Mutating a nanobody against a phage virion structural protein

The surface covered by the starting nanobody was mostly helical. It took in a short helix near the target's N terminus, a nearby tryptophan, and the C-terminal helix with the tail that follows it. The target was a virion structural protein, or possibly one domain of it, from an unclassified member of the Caudoviricetes.

Target sequence: MAITIPYTRLASFKNLDKNLRWGQAFHSHMELHKITNPEDKEWCDKLWNADDRTAADLLASVVDYNN

Starting nanobody sequence: QVQLQESGGGLVQAGGSLRLSCAASGTISEYYVWGWYRQAPGKQREWVAGIASNGRTQYADFVKGRFTISRDNAKNTVFLQMNSLKPEDTAVYYCNRLDIFDDDPVGPWGKGTQVTVSS

The two are predicted to dock like this:
Amino acid sequence: MAITIPYTRLASFKNLDKNLRWGQAFHSHMELHKITNPEDKEWCDKLWNADDRTAADLLASVVDYNN
Amino acid sequence: QVQLQESGGGLVQAGGSLRLSCAASGTISEYYVWGWYRQAPGKQREWVAGIASNGRTQYADFVKGRFTISRDNAKNTVFLQMNSLKPEDTAVYYCNRLDIFDDDPVGPWGKGTQVTVSS
């Protein structure tokens, strides 16, 4: 199953912990550590390690504009 | 802060075409999700099409290949080419932009541009 990110969750997110990169903060916010499916976990791990450019590219592939 | 200006609406006969434009100005983020929305009288605003900063596009199911979103990054402008228009496409069309890493990611809504499709 491919991971999807609801647009409304992305639109309402604010990174309040400036000790974290944006990808890490969003990963924590969405509780992505709870995802254990290997393919989806790979995407989640990539987000955790991402700089801003990589994070934006990762998000672009999975945003669900209808939610 | 980003400001958005929609244009290109008008009156067209069913089966016709229009091209909408949305120009962004002000503080422009490199990382965004940009989209077109529409609202007919008495209905909720609904998403039509989107384009992300990496060029990936998505469309609502009702579009069925009739509309194409595109952009010109140098001009900070997004377009919606609307073909095979139907009377049910009549609505005010809005663009909106989400700046992914901004503390307030969703920008303000503009005034929109009216599209009217006569039968």

Residues are numbered sequentially along each chain, not by an antibody scheme. All structures and changes in binding described here were predicted, and none was measured. Each mutant was made from, and compared with, the best design up to that point, called the parent sequence.

The first mutant combined A52I in CDR2 with D103Y in CDR3. The binder's A52 had rested against target A60, and its D103 had only grazed target K14 and N15. The pair made predicted binding weaker. The mutant could not be placed reliably on the target, so its contacts were unknown. Isoleucine may have crowded a site suited to alanine, but the two mutations were not separated.

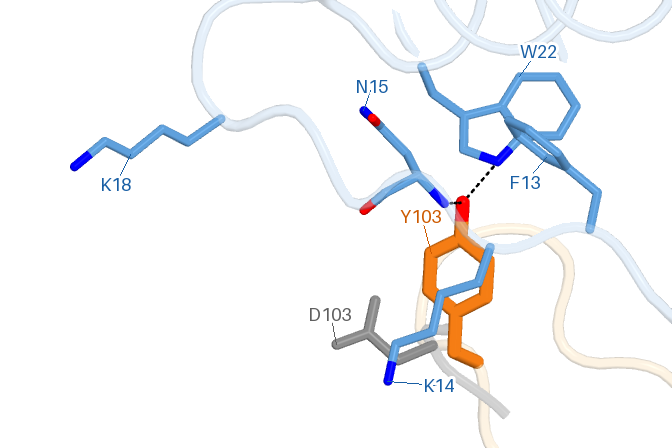
D103Y beside target K14, N15 and K18, with the old side chain in gray, the new one in orange and target residues in blue. Dashes in these pictures mark polar contacts in a single prediction; a bond that most other predictions lack is treated as absent in the text.

L98I and G107L were made together in CDR3. The binder's L98 had lain against target Y7, L10 and A11, while G107 had no consistent contact. In the prediction, this mutant improved on the parent sequence and replaced it. I98 kept the same neighbors and L107 made no lasting contact, but binder V33 and N96 now met target Y7. The loop may have settled more closely around that tyrosine, although this comparison could not say which mutation was responsible.

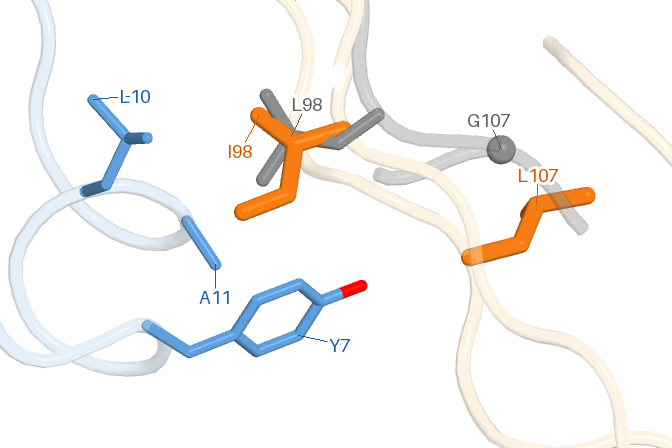
L98I and G107L with target Y7, L10 and A11.

G50P in CDR2 was paired with D103G. The binder's G50 had brushed target Y65, and D103 lay at the edge of target K14 and N15. As a result of these mutations, much predicted affinity was lost. No trustworthy model of the complex emerged. Proline restricts the backbone and glycine loosens it, so either could have disturbed the binding loops.

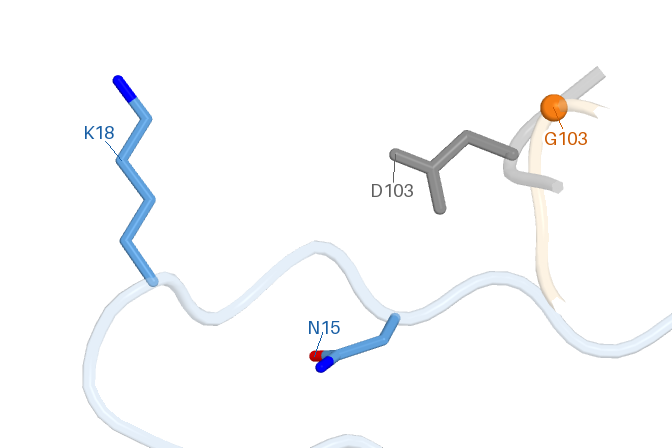
D103G near target N15 and K18.

V33L lengthened a CDR1 side chain that had touched target Y7 and Y65. It made predicted binding stronger, and the mutant became the parent sequence. L33 kept the contact with Y7 and met target V63 in place of Y65. The extra carbon probably helped it span the nonpolar space between the target's N-terminal helix and its tail.

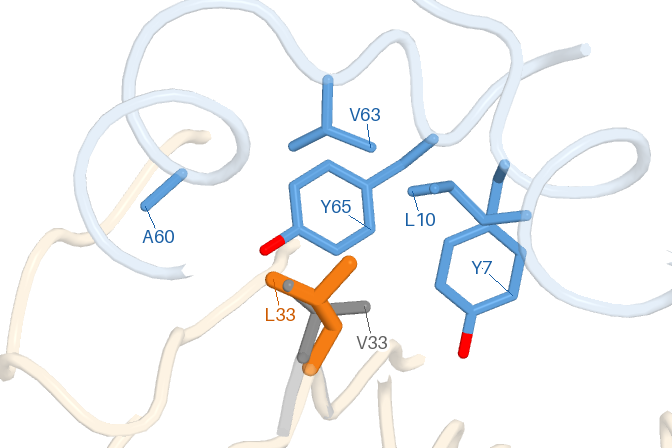
V33L among target Y7, L10, A60, V63 and Y65.

D103N removed the charge from a binder residue that, in the current parent sequence, formed a salt bridge with target K18. The modelled result was a large regression. N103 made a backbone hydrogen bond to target K14 instead. Binder E30 gained a salt bridge with target R53, but binder Y37, R56 and N96 lost contacts with target Y65, A60 and Y7, respectively. Because aspartate and asparagine are so alike in shape, the negative charge was probably what mattered.

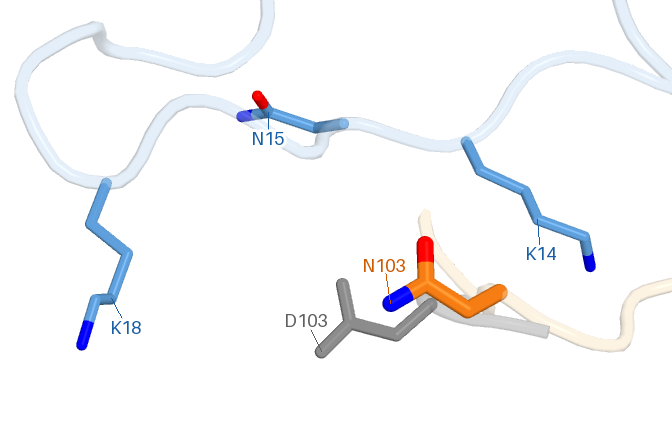
D103N with target K14, N15 and K18.

F101N replaced a CDR3 ring that had nestled against target W22, D52, A55 and A56. As a result, computed affinity fell sharply. N101 offered only a backbone hydrogen bond to W22, and binder L33 shifted from target Y7 and V63 to A60. A small polar side chain presumably could not cover the tryptophan and alanines as phenylalanine had.

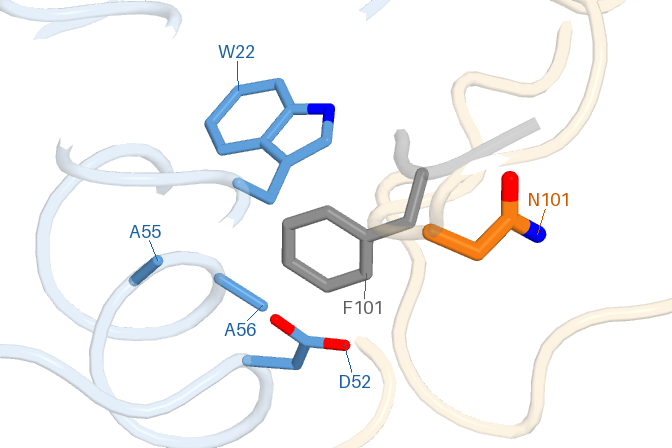
F101N with target W22, D52, A55 and A56.

F101W was combined with V106T. The binder's F101 occupied the site beside target W22, whereas V106 made only glancing contact with target A11. The two mutations made predicted binding much weaker. W101 touched the same residues as phenylalanine, T106 had no persistent partner, and binder L33 and N96 no longer lay against target Y7. The larger ring may have displaced the nanobody, but a contribution from V106T could not be excluded.

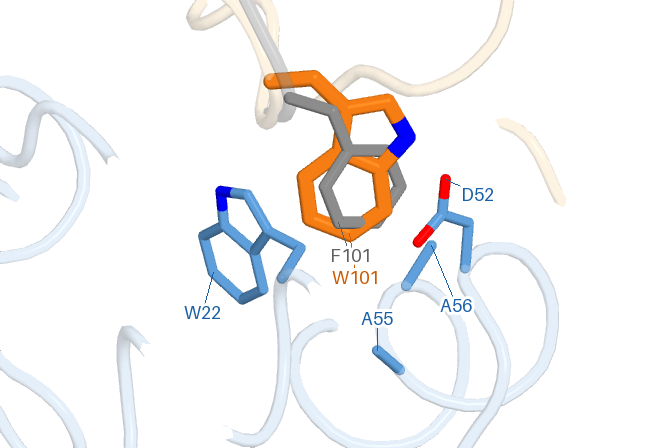
F101W with target W22, D52, A55 and A56.

F101H put a smaller, more polar ring in place of the one lying against target W22, D52, A55 and A56. This mutant was predicted to fall far behind the parent sequence. H101 only skimmed W22 and D52, while binder Y31 lost target A56 and L33 lost target Y7 and V63. Aromatic character alone was evidently not enough, and the site seemed to need a broader nonpolar face.

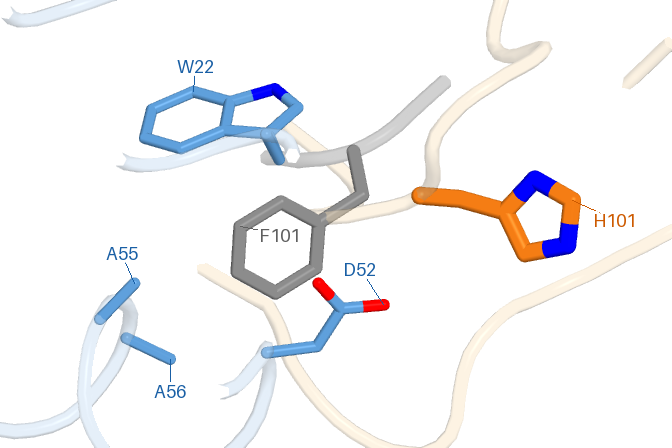
F101H with target W22, D52, A55 and A56.

F101Y added a hydroxyl to that same binder ring, between target W22 and the C-terminal helix. Predicted affinity was lost as a result, though less than with the preceding substitutions there. Y101 stayed against W22, D52 and A56 and formed hydrogen bonds to the backbone of D52 and A56, but the contact with A55 disappeared. The new bonds probably did not repay the cost of taking a hydroxyl out of water and fitting it against the helix.

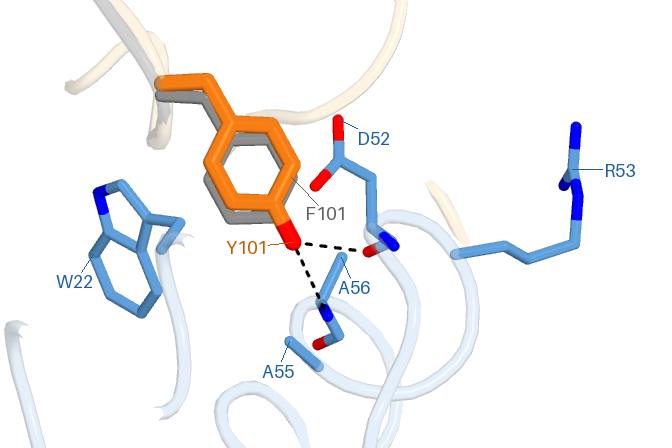
F101Y with target W22, D52, R53, A55 and A56.

L107Y altered a binder residue that, in this parent sequence, lay against target Y7 and A11. It made no appreciable difference to predicted binding, and leucine was retained. Y107 had no stable contact with the target. The leucine's contacts therefore seemed dispensable, as might be expected at the rim of an interface.

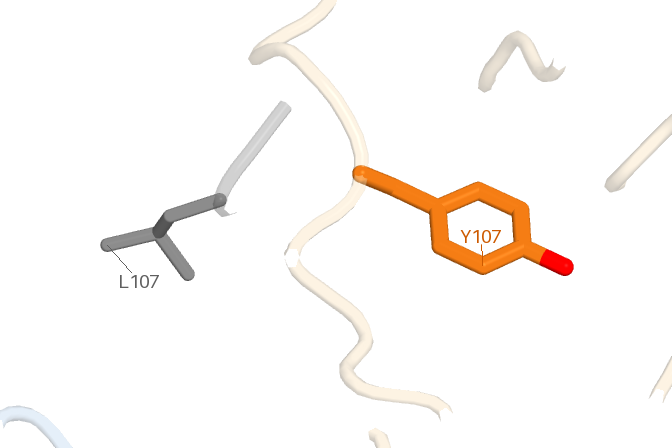
L107Y, with the old binder superimposed on the new pose and no target residue near enough to be drawn.

I51V shortened a CDR2 side chain that had only marginal contact with target Y65. The prediction placed this mutant far below the parent sequence. V51 remained just as marginal, so direct contact did not explain the result. Elsewhere, despite some new contacts, binder L33 lost target Y7, and binder Y37 and N54 lost hydrogen bonds to target Y65 and D57. Isoleucine may have supported CDR2 from within the nanobody.

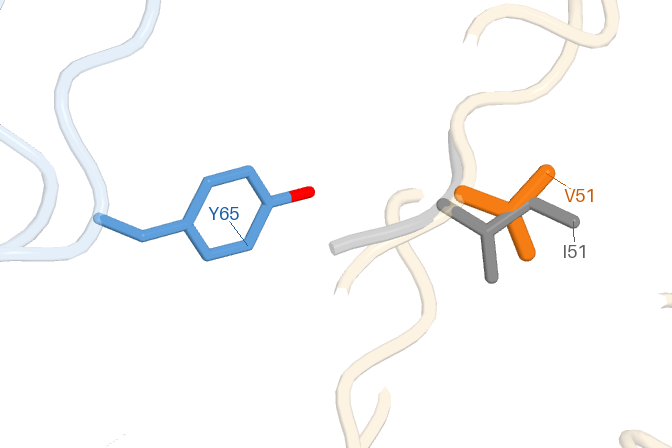
I51V near target Y65.

F101R introduced a positive charge where the binder's phenylalanine had touched target W22, D52, A55 and A56. As a result, modelled affinity dropped steeply. R101 formed a salt bridge with D52 and still met W22, but it left both alanines, and the bridge between binder D103 and target K18 was lost. Pairing with the nearby acid apparently could not replace the fit of a flat nonpolar ring.

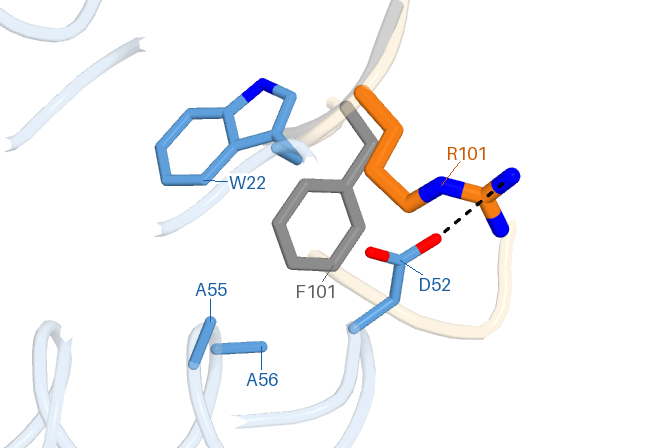
F101R with target W22, D52, A55 and A56.

L33S was made together with N96L in CDR3. The binder's L33 had touched target Y7 and V63, and N96 had both rested against Y7 and hydrogen-bonded to it. The combination made predicted binding much weaker. Its placement was too uncertain for contacts to be assigned. One mutation removed nonpolar bulk and the other a polar side chain, and either might have loosened the hold on Y7.

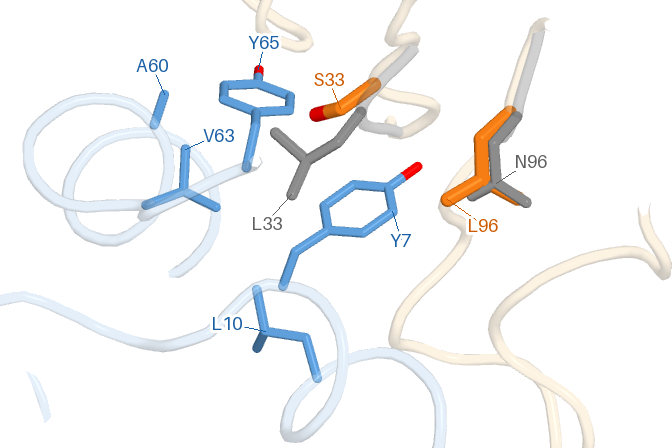
L33S and N96L, superimposed on the earlier design's pose, with target Y7, L10, A60, V63 and Y65.

Q58W changed a CDR2 glutamine that had hydrogen-bonded to the backbone of target A60 and lain against target Y65. The computed outcome was a large step back from the parent sequence. W58 touched A60 and Y65 but made no hydrogen bond, and binder R56 lost its hold on A60. The rigid ring probably obstructed polar contacts at the end of the target helix.

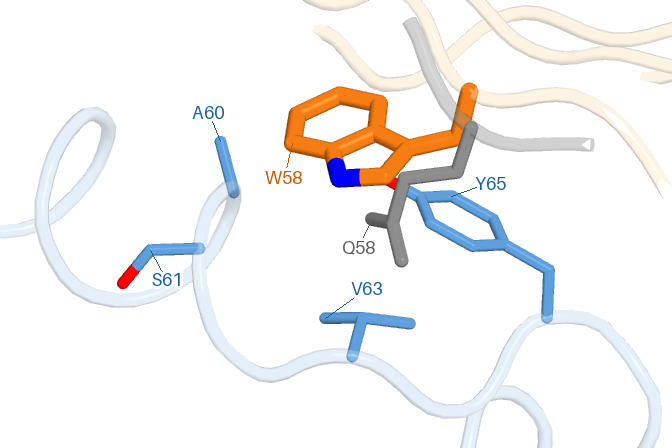
Q58W with target A60, S61, V63 and Y65.

Y31M and L33S were combined in CDR1. The binder's Y31 had covered target D52, R53 and A56, while L33 had bridged target Y7 and V63. Much of the predicted affinity was lost as a result. No dependable binding geometry was found. Both mutants containing L33S had now behaved this way, which cast suspicion on the serine, but it was never tested alone.

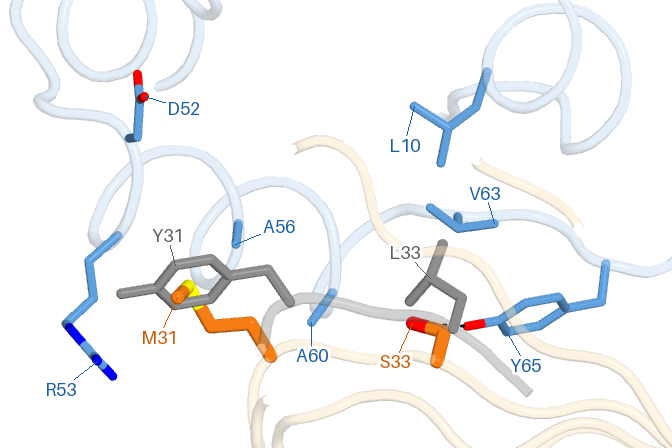
Y31M and L33S with target L10, D52, R53, A56, A60, V63 and Y65.

Q58K replaced the binder glutamine that bonded to the backbone of target A60 and touched target Y65. It made predicted binding stronger, and this mutant became the parent sequence. K58 stayed against Y65 and hydrogen-bonded to the backbone of target S61 and V63. Binder R97 gained a backbone hydrogen bond to target Y7, although L33 lost Y7 and R56 lost its hydrogen bond to A60. The C-terminal end of a helix exposes carbonyl oxygens, which probably suited a flexible, positively charged donor better than glutamine or tryptophan.

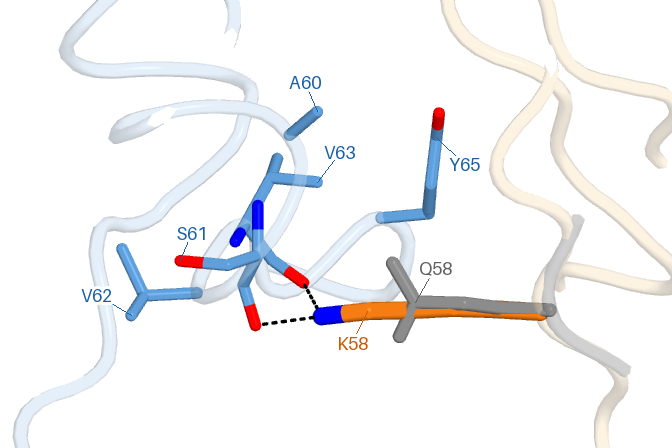
Q58K with target A60, S61, V62, V63 and Y65.

I98L restored the original residue where the binder's isoleucine lay against target Y7, L10 and A11. The prediction showed essentially no change from the parent sequence, so isoleucine was kept. L98 had the same neighbors, though the backbone hydrogen bonds from binder N96 and R97 to Y7 disappeared. Either isomer seemed adequate. This suggested that G107L had supplied the earlier gain, perhaps by restricting the loop, although the reversal was made in a different background.

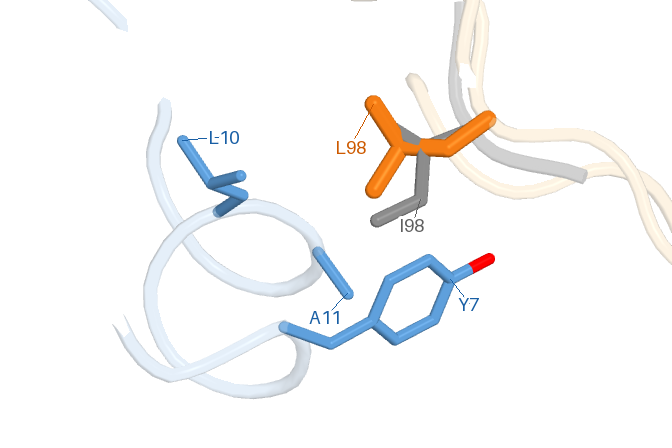
I98L with target Y7, L10 and A11.

The best design overall carried V33L, Q58K, L98I and G107L. It was predicted to bind far better than the starting nanobody, and its interface was modelled with confidence.

Final nanobody sequence: QVQLQESGGGLVQAGGSLRLSCAASGTISEYYLWGWYRQAPGKQREWVAGIASNGRTKYADFVKGRFTISRDNAKNTVFLQMNSLKPEDTAVYYCNRIDIFDDDPVLPWGKGTQVTVSS

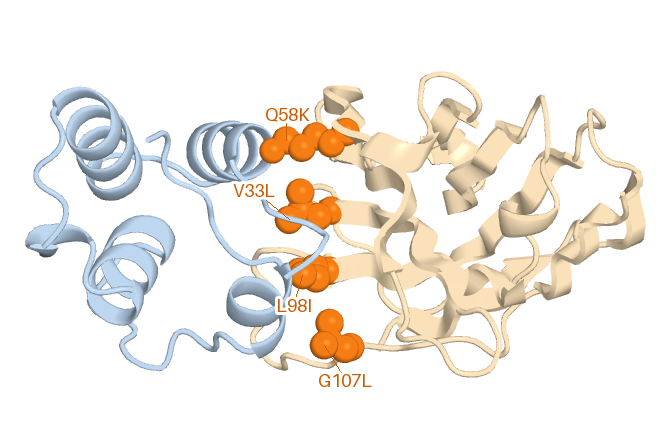
The final complex, with the target in pale blue, the binder in pale orange and side chains that differ from the start as orange spheres.

For this target, the predictions favored nonpolar side chains of closely matched size, bordered by hydrogen bonds to the target backbone. The clearest preference was for phenylalanine at binder position 101, against target W22, D52, A55 and A56, with binder Y31 and I100 covering the adjoining surface. Leucine was preferred to valine at position 33, near target V63 and Y65. Position 98 accepted either leucine or isoleucine against target Y7, L10 and A11, and position 107 accepted leucine or tyrosine.

Among the polar positions, the predictions favored lysine at binder position 58, facing the backbone of target S61 and V63, and aspartate at 103, although its salt bridge with target K18 was not seen in every model. In the final model, binder N96 and R97 hydrogen-bonded to target Y7, N54 to target D57, and Y37 and W47 to the target's tail.

The changes to avoid, by these predictions, were polar or charged replacements for binder F101, tryptophan at 58, loss of the charge at 103, and shortening of I51 despite its slight contact with the target. Serine at 33, methionine at 31, proline at 50, isoleucine at 52, leucine at 96, tryptophan at 101 and threonine at 106 also warranted caution, but each fared poorly only in combination with another mutation.